# Antibody Fv designs against UPF0235 protein FPZ52_09515

The target is UPF0235 protein FPZ52_09515, from Paracoccaceae.

Target sequence: MPLGEGMADPSEIRVRVTPNARQARIVAEADGGFRVYVTVPPEGGKANAAVIQLLSRHLGVPKSRIMLLRGAKSRDKLFGVSD

Starting Fv, numbered sequentially along each chain: VH: EVQLVQSGAEVKKPGASVKVSCKASGYNITRRTLYWVRQAPGQGLEWIGEIDPYEGEPNFNEKFKSRATLTVDTSTSTAYLELSSLRSEDTAVYYCARMAYKAYWGQGTLVTVSS VL: DIQMTQSPSSLSASVGDRVTITCKASQNVANFLAWFQQKPGKAPKGLIYSANILQSGVPSRFSGSGSGTDFTLTISSLQPEDFATYYCQQYLDYPITFGQGTKVEIK

A model of the two together, with the target as the first chain:
Amino acid sequence: MPLGEGMADPSEIRVRVTPNARQARIVAEADGGFRVYVTVPPEGGKANAAVIQLLSRHLGVPKSRIMLLRGAKSRDKLFGVSD
Amino acid sequence: EVQLVQSGAEVKKPGASVKVSCKASGYNITRRTLYWVRQAPGQGLEWIGEIDPYEGEPNFNEKFKSRATLTVDTSTSTAYLELSSLRSEDTAVYYCARMAYKAYWGQGTLVTVSS
Amino acid sequence: DIQMTQSPSSLSASVGDRVTITCKASQNVANFLAWFQQKPGKAPKGLIYSANILQSGVPSRFSGSGSGTDFTLTISSLQPEDFATYYCQQYLDYPITFGQGTKVEIK
């Protein structure tokens, strides 16, 4: 179910990442995932850290509760929110 | 359902400290960042800082960094703001809040600092 | 620090009017922009986050738009319960900052 329709907080978050974007941005998608634009390059884990920051801001969830589960070197990533 | 209930009003003298509590109910306090904001009489909103309630790690507005302490007691689902070395300009209503997705605010705590 | 500047500082309007409030950021905040409503003696209430997403339970007459540095809150048909002060807030970068507020009064 998509976020923003009164669902319970998500435990896993699907993300499509665009690195090297002109501005940071996060867009919720109807299927409950996000398109996330980061201004940093993809290498060195910089994109993953920037995505966690934006998810944290958008959801109001502490960064420490967000971890990358899959897609470390892919633009399609899955993040988990720990309990 | 979600509620943030704050401690009652306080009257303090300059140089004292105050500790404001914020009890969370209706959700697991560790799942959402808690923010502290104040509003001086007749003025706008000023961010004091925030805390990661899972790891207990705070981030502060530089203005308050030397005088503010943010903590969370997860066993009682209660967050605390302590502000030391109080001055008259610290007179304000102090709020705890969750922000962004599913925002909620506490009712506010008036702290009055006067001689 | 990212300064948030609202316009106007106050306005007078009648029930049924369309009201537009603007918020300008001194730096790009993307869509990390929220709007809050505050009535005298009460805590702020969240209206909009992510520039254009309504919080649960907020009437559909409220809408937000904009990205980057220029943002707008619109009330399509002002109701008696909408007379309040409105604040924008950026939450992209520390320190988190608010606009100075826009007071909406009965004409």
């Amino acid at each position: 179910m998509p976020l923003g329709e009164g669902m319970a907080d998500p435990s896993e978050i699907r993300v499509r990442v665009t690195p090297n974007a002109r501005q940071a941005r996060i867009v919720a998608e109807a299927d409950g995932g996000f398109r996330v634009y980061v201004t940093v390059p993809p290498e060195g884990g910089k994109a993953n850290a920037a995505v966690i920051q934006l998810l944290s801001r958008h959801l109001g969830v502490p960064k420490s509760r967000i971890m990358l589960l899959r897609g470390a070197k892919s633009r399609d990533k899955l993040f988990g929110v720990s309990d | 359902e979600v509620q943030l209930v704050q401690s009652g009003a306080e009257v303090k003298k300059p140089g004292a400290s105050v500790k404001v509590s914020c009890k969370a109910s209706g959700y697991n306090i560790t799942r959402r960042t808690l923010y502290w904001v104040r509003q001086a009489p007749g003025q706008g909103l000023e961010w004091i800082g925030e805390i990661d309630p899972y790891e207990g790690e705070p981030n502060f507005n530089e203005k308050f960094k030397s005088r503010a302490t943010l903590t969370v007691d997860t066993s009682t689902s209660t967050a605390y703001l302590e502000l030391s070395s109080l001055r008259s300009e610290d007179t304000a209503v102090y709020y705890c809040a969750r922000m962004a997705y599913k925002a909620y605010w506490g009712q506010g705590t008036l702290v009055t600092v006067s001689s | 620090d990212i300064q948030m500047t609202q316009s106007p500082s106050s306005l007078s309007a009648s029930v049924g009017d369309r009201v537009t409030i603007t918020c300008k950021a001194s730096q790009n905040v993307a869509n990390f922009l929220a709007w809050f409503q505050q009535k005298p003696g009460k805590a702020p209430k969240g209206l909009i986050y992510s520039a254009n997403i309504l919080q649960s339970g907020v009437p559909s007459r409220f809408s937000g738009s904009g990205s980057g540095t220029d943002f707008t809150l619109t009330i399509s048909s002002l109701q008696p319960e909408d007379f309040a002060t409105y604040y924008c807030q950026q939450y992209l970068d520390y320190p988190i900052t608010f606009g100075q507020g826009t007071k909406v009064e009965i004409k």

All structures and changes in binding described here are computed, not measured.

## Around target R57 and the neighbouring loops

Carrying light-chain N28Q/F32Y/Y91W, the binder is predicted to bind far worse than the template, the best design so far, which here is the starting Fv. In the template, light-chain N28 touches target Q23, F32 rests against target I26, L54, R57 and H58, and Y91 holds target R57 through side-chain packing and a backbone hydrogen bond. Each replacement is larger, so crowding is plausible, but the variant has no reliable pose to show it.

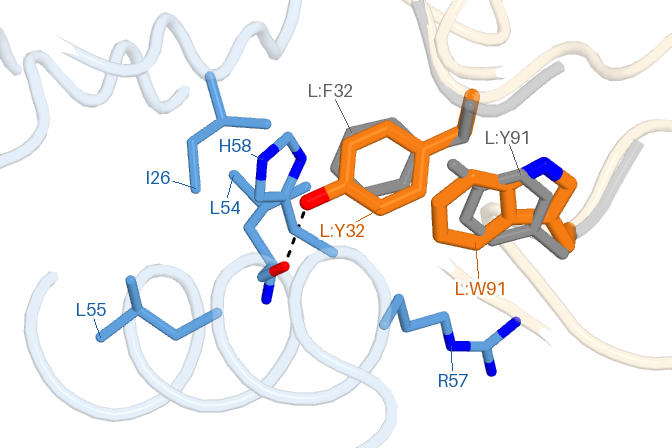
Light-chain F32Y and Y91W near target I26, L54, R57 and H58, with old side chains gray, new ones orange and target residues blue. These views use one predicted model apiece and draw its polar contacts as dashes; the text follows the consensus of the predictions, so the two can differ.

With heavy-chain R31N/D52E and light-chain L92V, predicted binding is far weaker. Heavy-chain R31 normally forms a salt bridge with target D83, heavy-chain D52 meets target P62 and hydrogen-bonds to S64, and the light-chain L92 backbone bonds to target R57. Asparagine cannot keep the salt bridge and glutamate may overreach the serine, though the pose is too uncertain to test either idea.

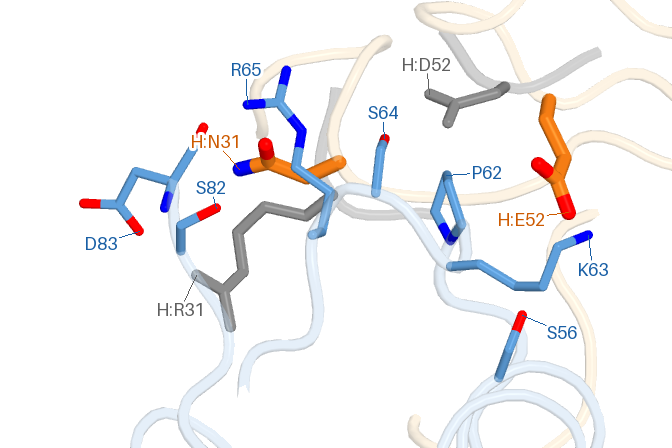
Heavy-chain R31N and D52E near target P62, S64, R65 and D83.

For heavy-chain E55Q with light-chain F32E, the interface is predicted to bind worse. Heavy-chain E55 lies against target S64 in the template, and the variant's contacts cannot be placed with confidence. Replacing the light-chain F32 ring with a charge beside target I26 and L54 is a likely cost, although it is not tested alone.

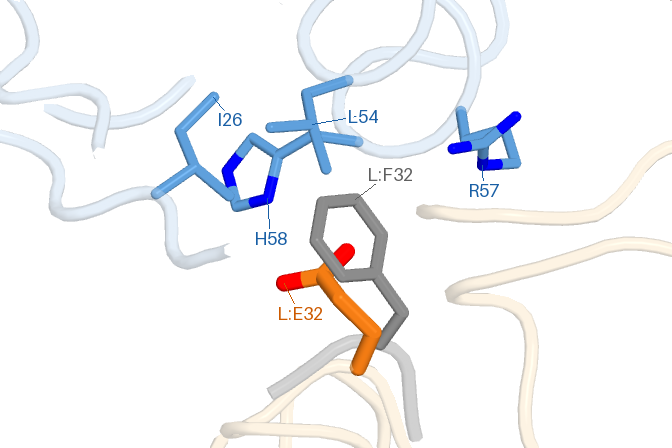
Light-chain F32E with target I26, L54, R57 and H58.

Carrying light-chain I96F, the binder is expected to bind like the template. This CDR-L3 isoleucine only grazes target R57, whereas phenylalanine presses against it. Light-chain S50 gains a hydrogen bond to target H58, but heavy-chain E50 loses its salt bridge with R57. The gains and the loss may cancel, and I96 stays.

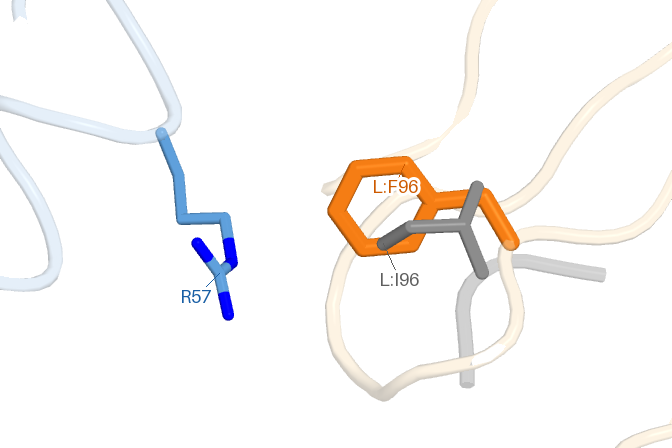
Light-chain I96F beside target R57.

## The heavy-chain loops and the target's N-terminal stretch

The design with heavy-chain E55T/K102Q and light-chain N31M has about the same predicted binding as the template. Heavy-chain T55 largely withdraws from target S64, while Q102 keeps the lysine's hydrogen bond to the target M7 backbone. Light-chain M31 trades a bond to the target I26 backbone for contact with R25. These positions seem to allow some variation, but none of the substitutions is kept.

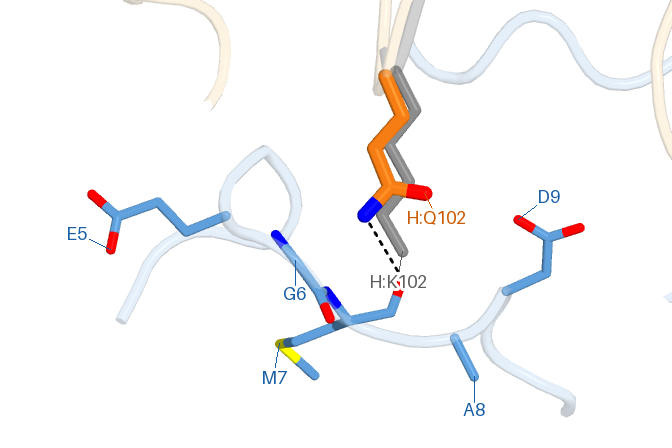
Heavy-chain K102Q beside target residues E5 through D9.

For heavy-chain R32I/Y101F/K102L, the interface is modelled as binding worse. Heavy-chain R32 had hydrogen-bonded to the backbone of target L59 and G60, and both Y101 and K102 to that of target M7. The nonpolar replacements cannot donate these bonds: I32 and F101 only brush the target, and L102 makes no lasting contact. Losing polar contacts without gaining close packing probably explains the decline.

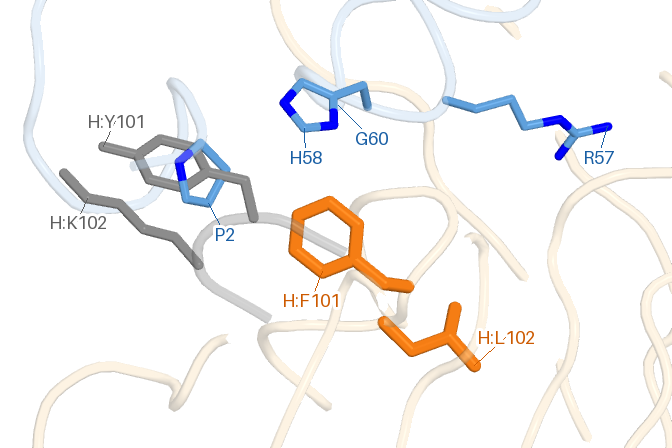
Heavy-chain Y101F and K102L near target P2, R57, H58 and G60, with the old binder laid onto the new pose.

Carrying heavy-chain R32Y/M99F, the binder is predicted to bind far better and becomes the template. In CDR-H1, Y32 gives up the arginine's backbone bonds but hydrogen-bonds to target D9 and lies against V61. Neighbouring heavy-chain R31 also gains a salt bridge with D9. Tyrosine offers both a ring and a hydroxyl, which suits a site with a valine and an aspartate. Heavy-chain F99 only skims target G60, as methionine did, so the visible change centres on Y32, though neither substitution is isolated.

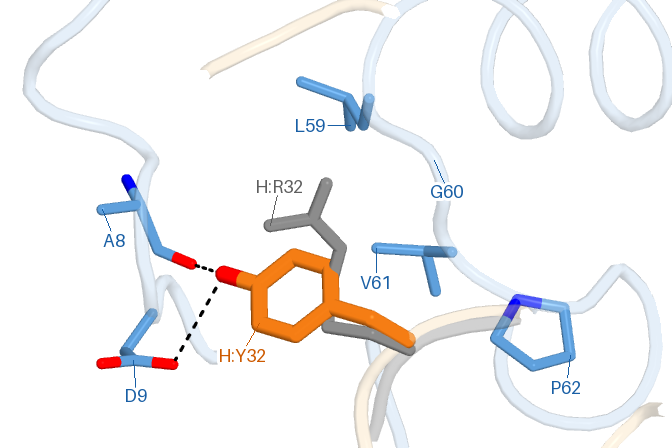
Heavy-chain R32Y among target D9, L59, G60, V61 and P62.

## The target surface from P62 to R65

Heavy-chain D52P on its own gives far weaker predicted binding. The CDR-H2 aspartate sits against target P62 and hydrogen-bonds to S64. Proline has no side-chain acceptor and restricts the backbone, so it may cost both the bond and the loop's shape. No dependable pose emerges to distinguish these effects.

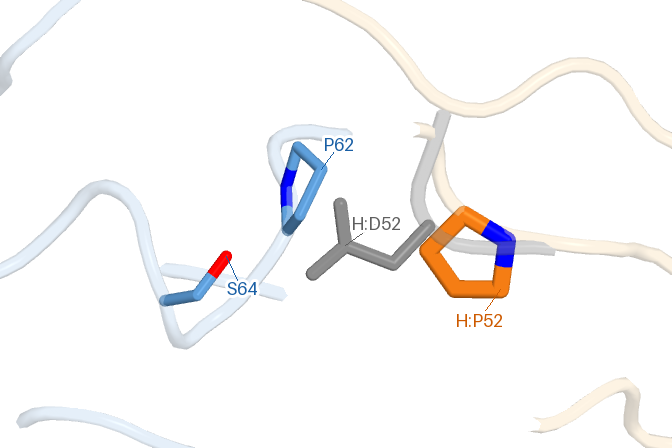
Heavy-chain D52P beside target P62 and S64.

For heavy-chain D52V with light-chain I53L, the interface is predicted to bind far worse, and the pose is unresolved. Light-chain I53 barely reaches target H58, and leucine is a conservative replacement. Suspicion therefore falls on heavy-chain V52, which is close to aspartate in size but cannot bond to target S64 through its side chain.

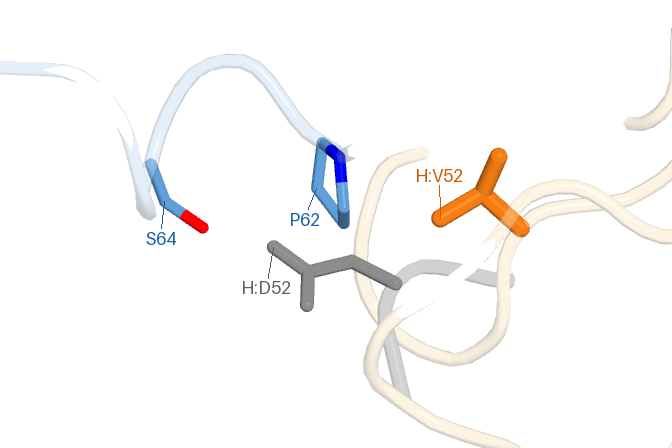
Heavy-chain D52V beside target P62 and S64.

Carrying heavy-chain R31L/F99H and light-chain A30W, the binder is expected to bind far worse than the template. Leucine cannot reproduce the salt bridges from heavy-chain R31 to target D9 and D83. Histidine adds polarity at heavy-chain 99, near target G60, and tryptophan adds considerable bulk where light-chain A30 meets target A24. Without a trustworthy pose, any of these could be responsible.

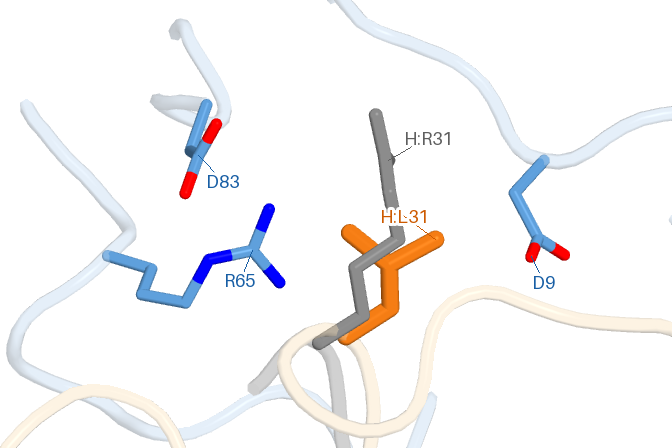
Heavy-chain R31L near target D9, R65 and D83.

## CDR-H3 and the flanking loops

The heavy-chain E55D/A100G/Y101P design is predicted to bind better and becomes the template. Heavy-chain D55 still meets target S64, and G100, like the alanine, makes only light contact around target H58 and G60. Heavy-chain P101 keeps the contact with target L59 but loses a backbone hydrogen bond to H58. Elsewhere, heavy-chain R31 takes over a backbone bond to target R65 from T30, and Y54 settles against target S64. The glycine and proline may favor a better-fitting CDR-H3 turn, but the contacts do not clearly explain the gain.

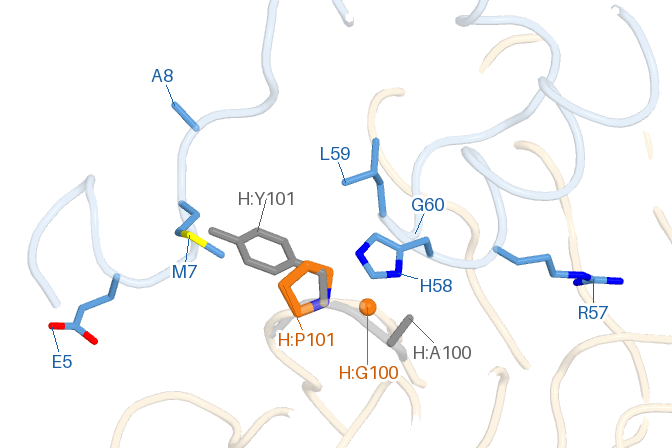
Heavy-chain A100G and Y101P near target M7, R57, H58, L59 and G60.

For light-chain N28Y/N31Y, the interface is computed to bind far worse. Light-chain Y28 still touches target Q23 but loses the hydrogen bond to it. Light-chain Y31 gives up the bond to the target I26 backbone, instead leaning on I26 and H58 and bonding to H58. Farther away, heavy-chain T33 loses its backbone bond to target G60, and heavy-chain P101 and light-chain Y49 lose contact with target L59 and H58, respectively. The added CDR-L1 bulk may shift the whole Fv, so that local gains come at the centre's expense.

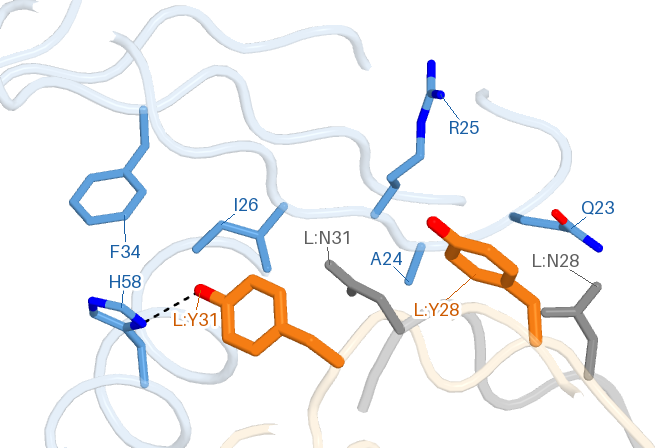
Light-chain N28Y and N31Y near target Q23, R25, I26 and H58.

Carrying heavy-chain K102R, the binder is predicted to bind like the template. The lysine, which now forms a salt bridge with target E5, gives way to an arginine that bonds to the target G4 backbone. One polar contact with this loop appears about as useful as another, and K102 stays.

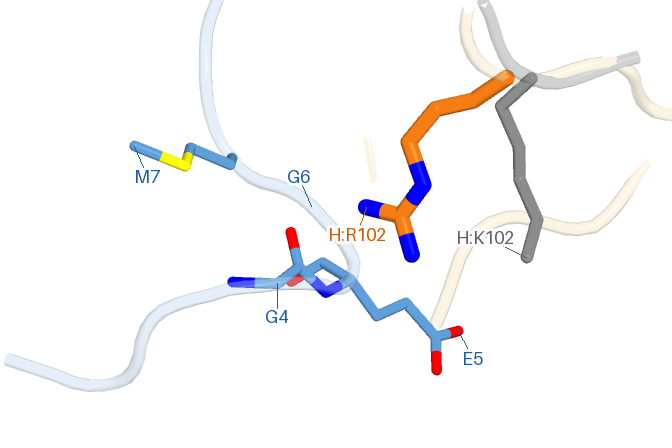
Heavy-chain K102R beside target G4, E5, G6 and M7.

With heavy-chain D52V/F99Y and light-chain Y91F, predicted binding is far weaker. Heavy-chain V52 still touches target P62 but loses the hydrogen bonds to both the side chain and backbone of S64. Heavy-chain Y99 remains in slight contact with target L59 and G60, while light-chain F91 stays against target R57 without the backbone bond. Heavy-chain R31 also leaves target R65, and new CDR-H1 bonds evidently do not compensate. The loss at S64 fits the other D52 results, although it is not the only change.

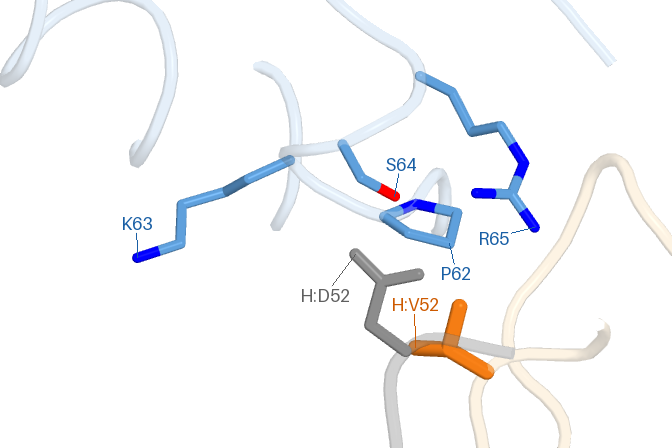
Heavy-chain D52V with target P62, K63, S64 and R65.

For heavy-chain Y32H/D55K, the interface is predicted to bind far worse. Heavy-chain H32 keeps the hydrogen bond to target D9 and adds one to the G60 backbone, but loses the tyrosine's packing against D9 and V61. Heavy-chain K55 still meets target S64, now bringing positive charge near target K63 and R65, and heavy-chain Y54 loses contact with target S82. Reduced packing, charge repulsion or both could account for the result.

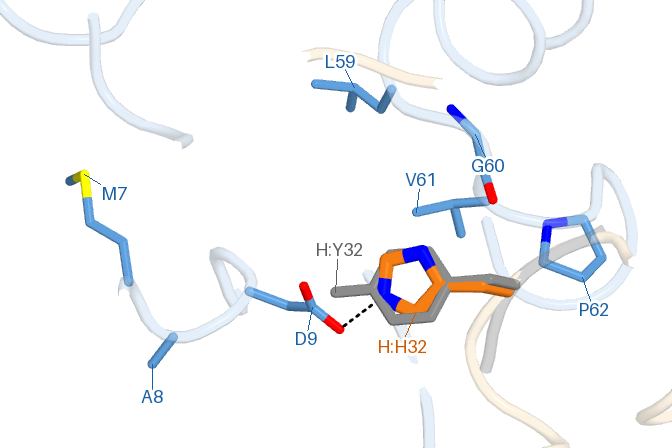
Heavy-chain Y32H among target D9, L59, G60, V61 and P62.

Carrying light-chain A30G, the binder is predicted to bind better and becomes the template. Glycine, like alanine, only brushes target Q23 and A24. The gains lie with its neighbours: light-chain N31 now contacts target R25, and light-chain F32 and L92 both reach target A24. Removing the methyl group probably lets CDR-L1 sit closer, whether by freeing space or by relaxing the backbone.

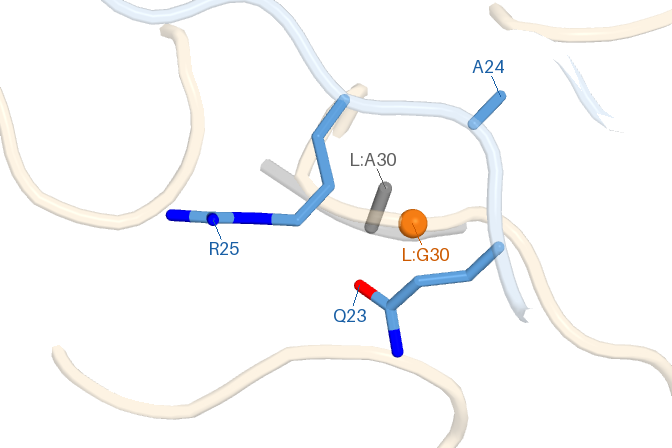
Light-chain A30G beside target Q23, A24 and R25.

## The whole interface

The best design overall carries heavy-chain R32Y/E55D/M99F/A100G/Y101P and light-chain A30G. It has a confidently modelled interface and is predicted to bind far better than the starting Fv.

Final sequence: VH: EVQLVQSGAEVKKPGASVKVSCKASGYNITRYTLYWVRQAPGQGLEWIGEIDPYDGEPNFNEKFKSRATLTVDTSTSTAYLELSSLRSEDTAVYYCARFGPKAYWGQGTLVTVSS VL: DIQMTQSPSSLSASVGDRVTITCKASQNVGNFLAWFQQKPGKAPKGLIYSANILQSGVPSRFSGSGSGTDFTLTISSLQPEDFATYYCQQYLDYPITFGQGTKVEIK

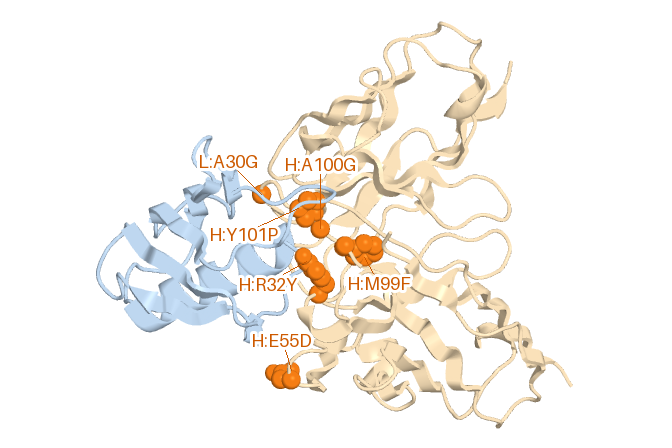
The final complex, with the target pale blue, the binder pale orange and side chains that differ from the start as orange spheres.

The predictions favor aspartate at heavy-chain 52, where a short acceptor bonds to target S64. Every design replacing it fares far worse, including the lone proline substitution. At heavy-chain 32 they favor tyrosine against target D9 and V61, though it is only introduced together with F99. Heavy-chain R31 and Y54 cover target R65, the T33 backbone bonds to target G60, and P101 meets target L59.

Target R57 is held by the heavy-chain E50 salt bridge, the backbones of light-chain Y91 and L92, and the rings of light-chain F32, Y91 and Y94. Light-chain F32 also covers target I26 and L54, which argues for keeping it aromatic and uncharged. Glycine is favored at light-chain 30, and heavy-chain 102 appears to accept several long polar side chains.

On evidence mostly from combined substitutions, the predictions disfavor extra bulk in CDR-L1, positive charge at heavy-chain 55, and nonpolar replacements that give up hydrogen bonds without packing closely in return.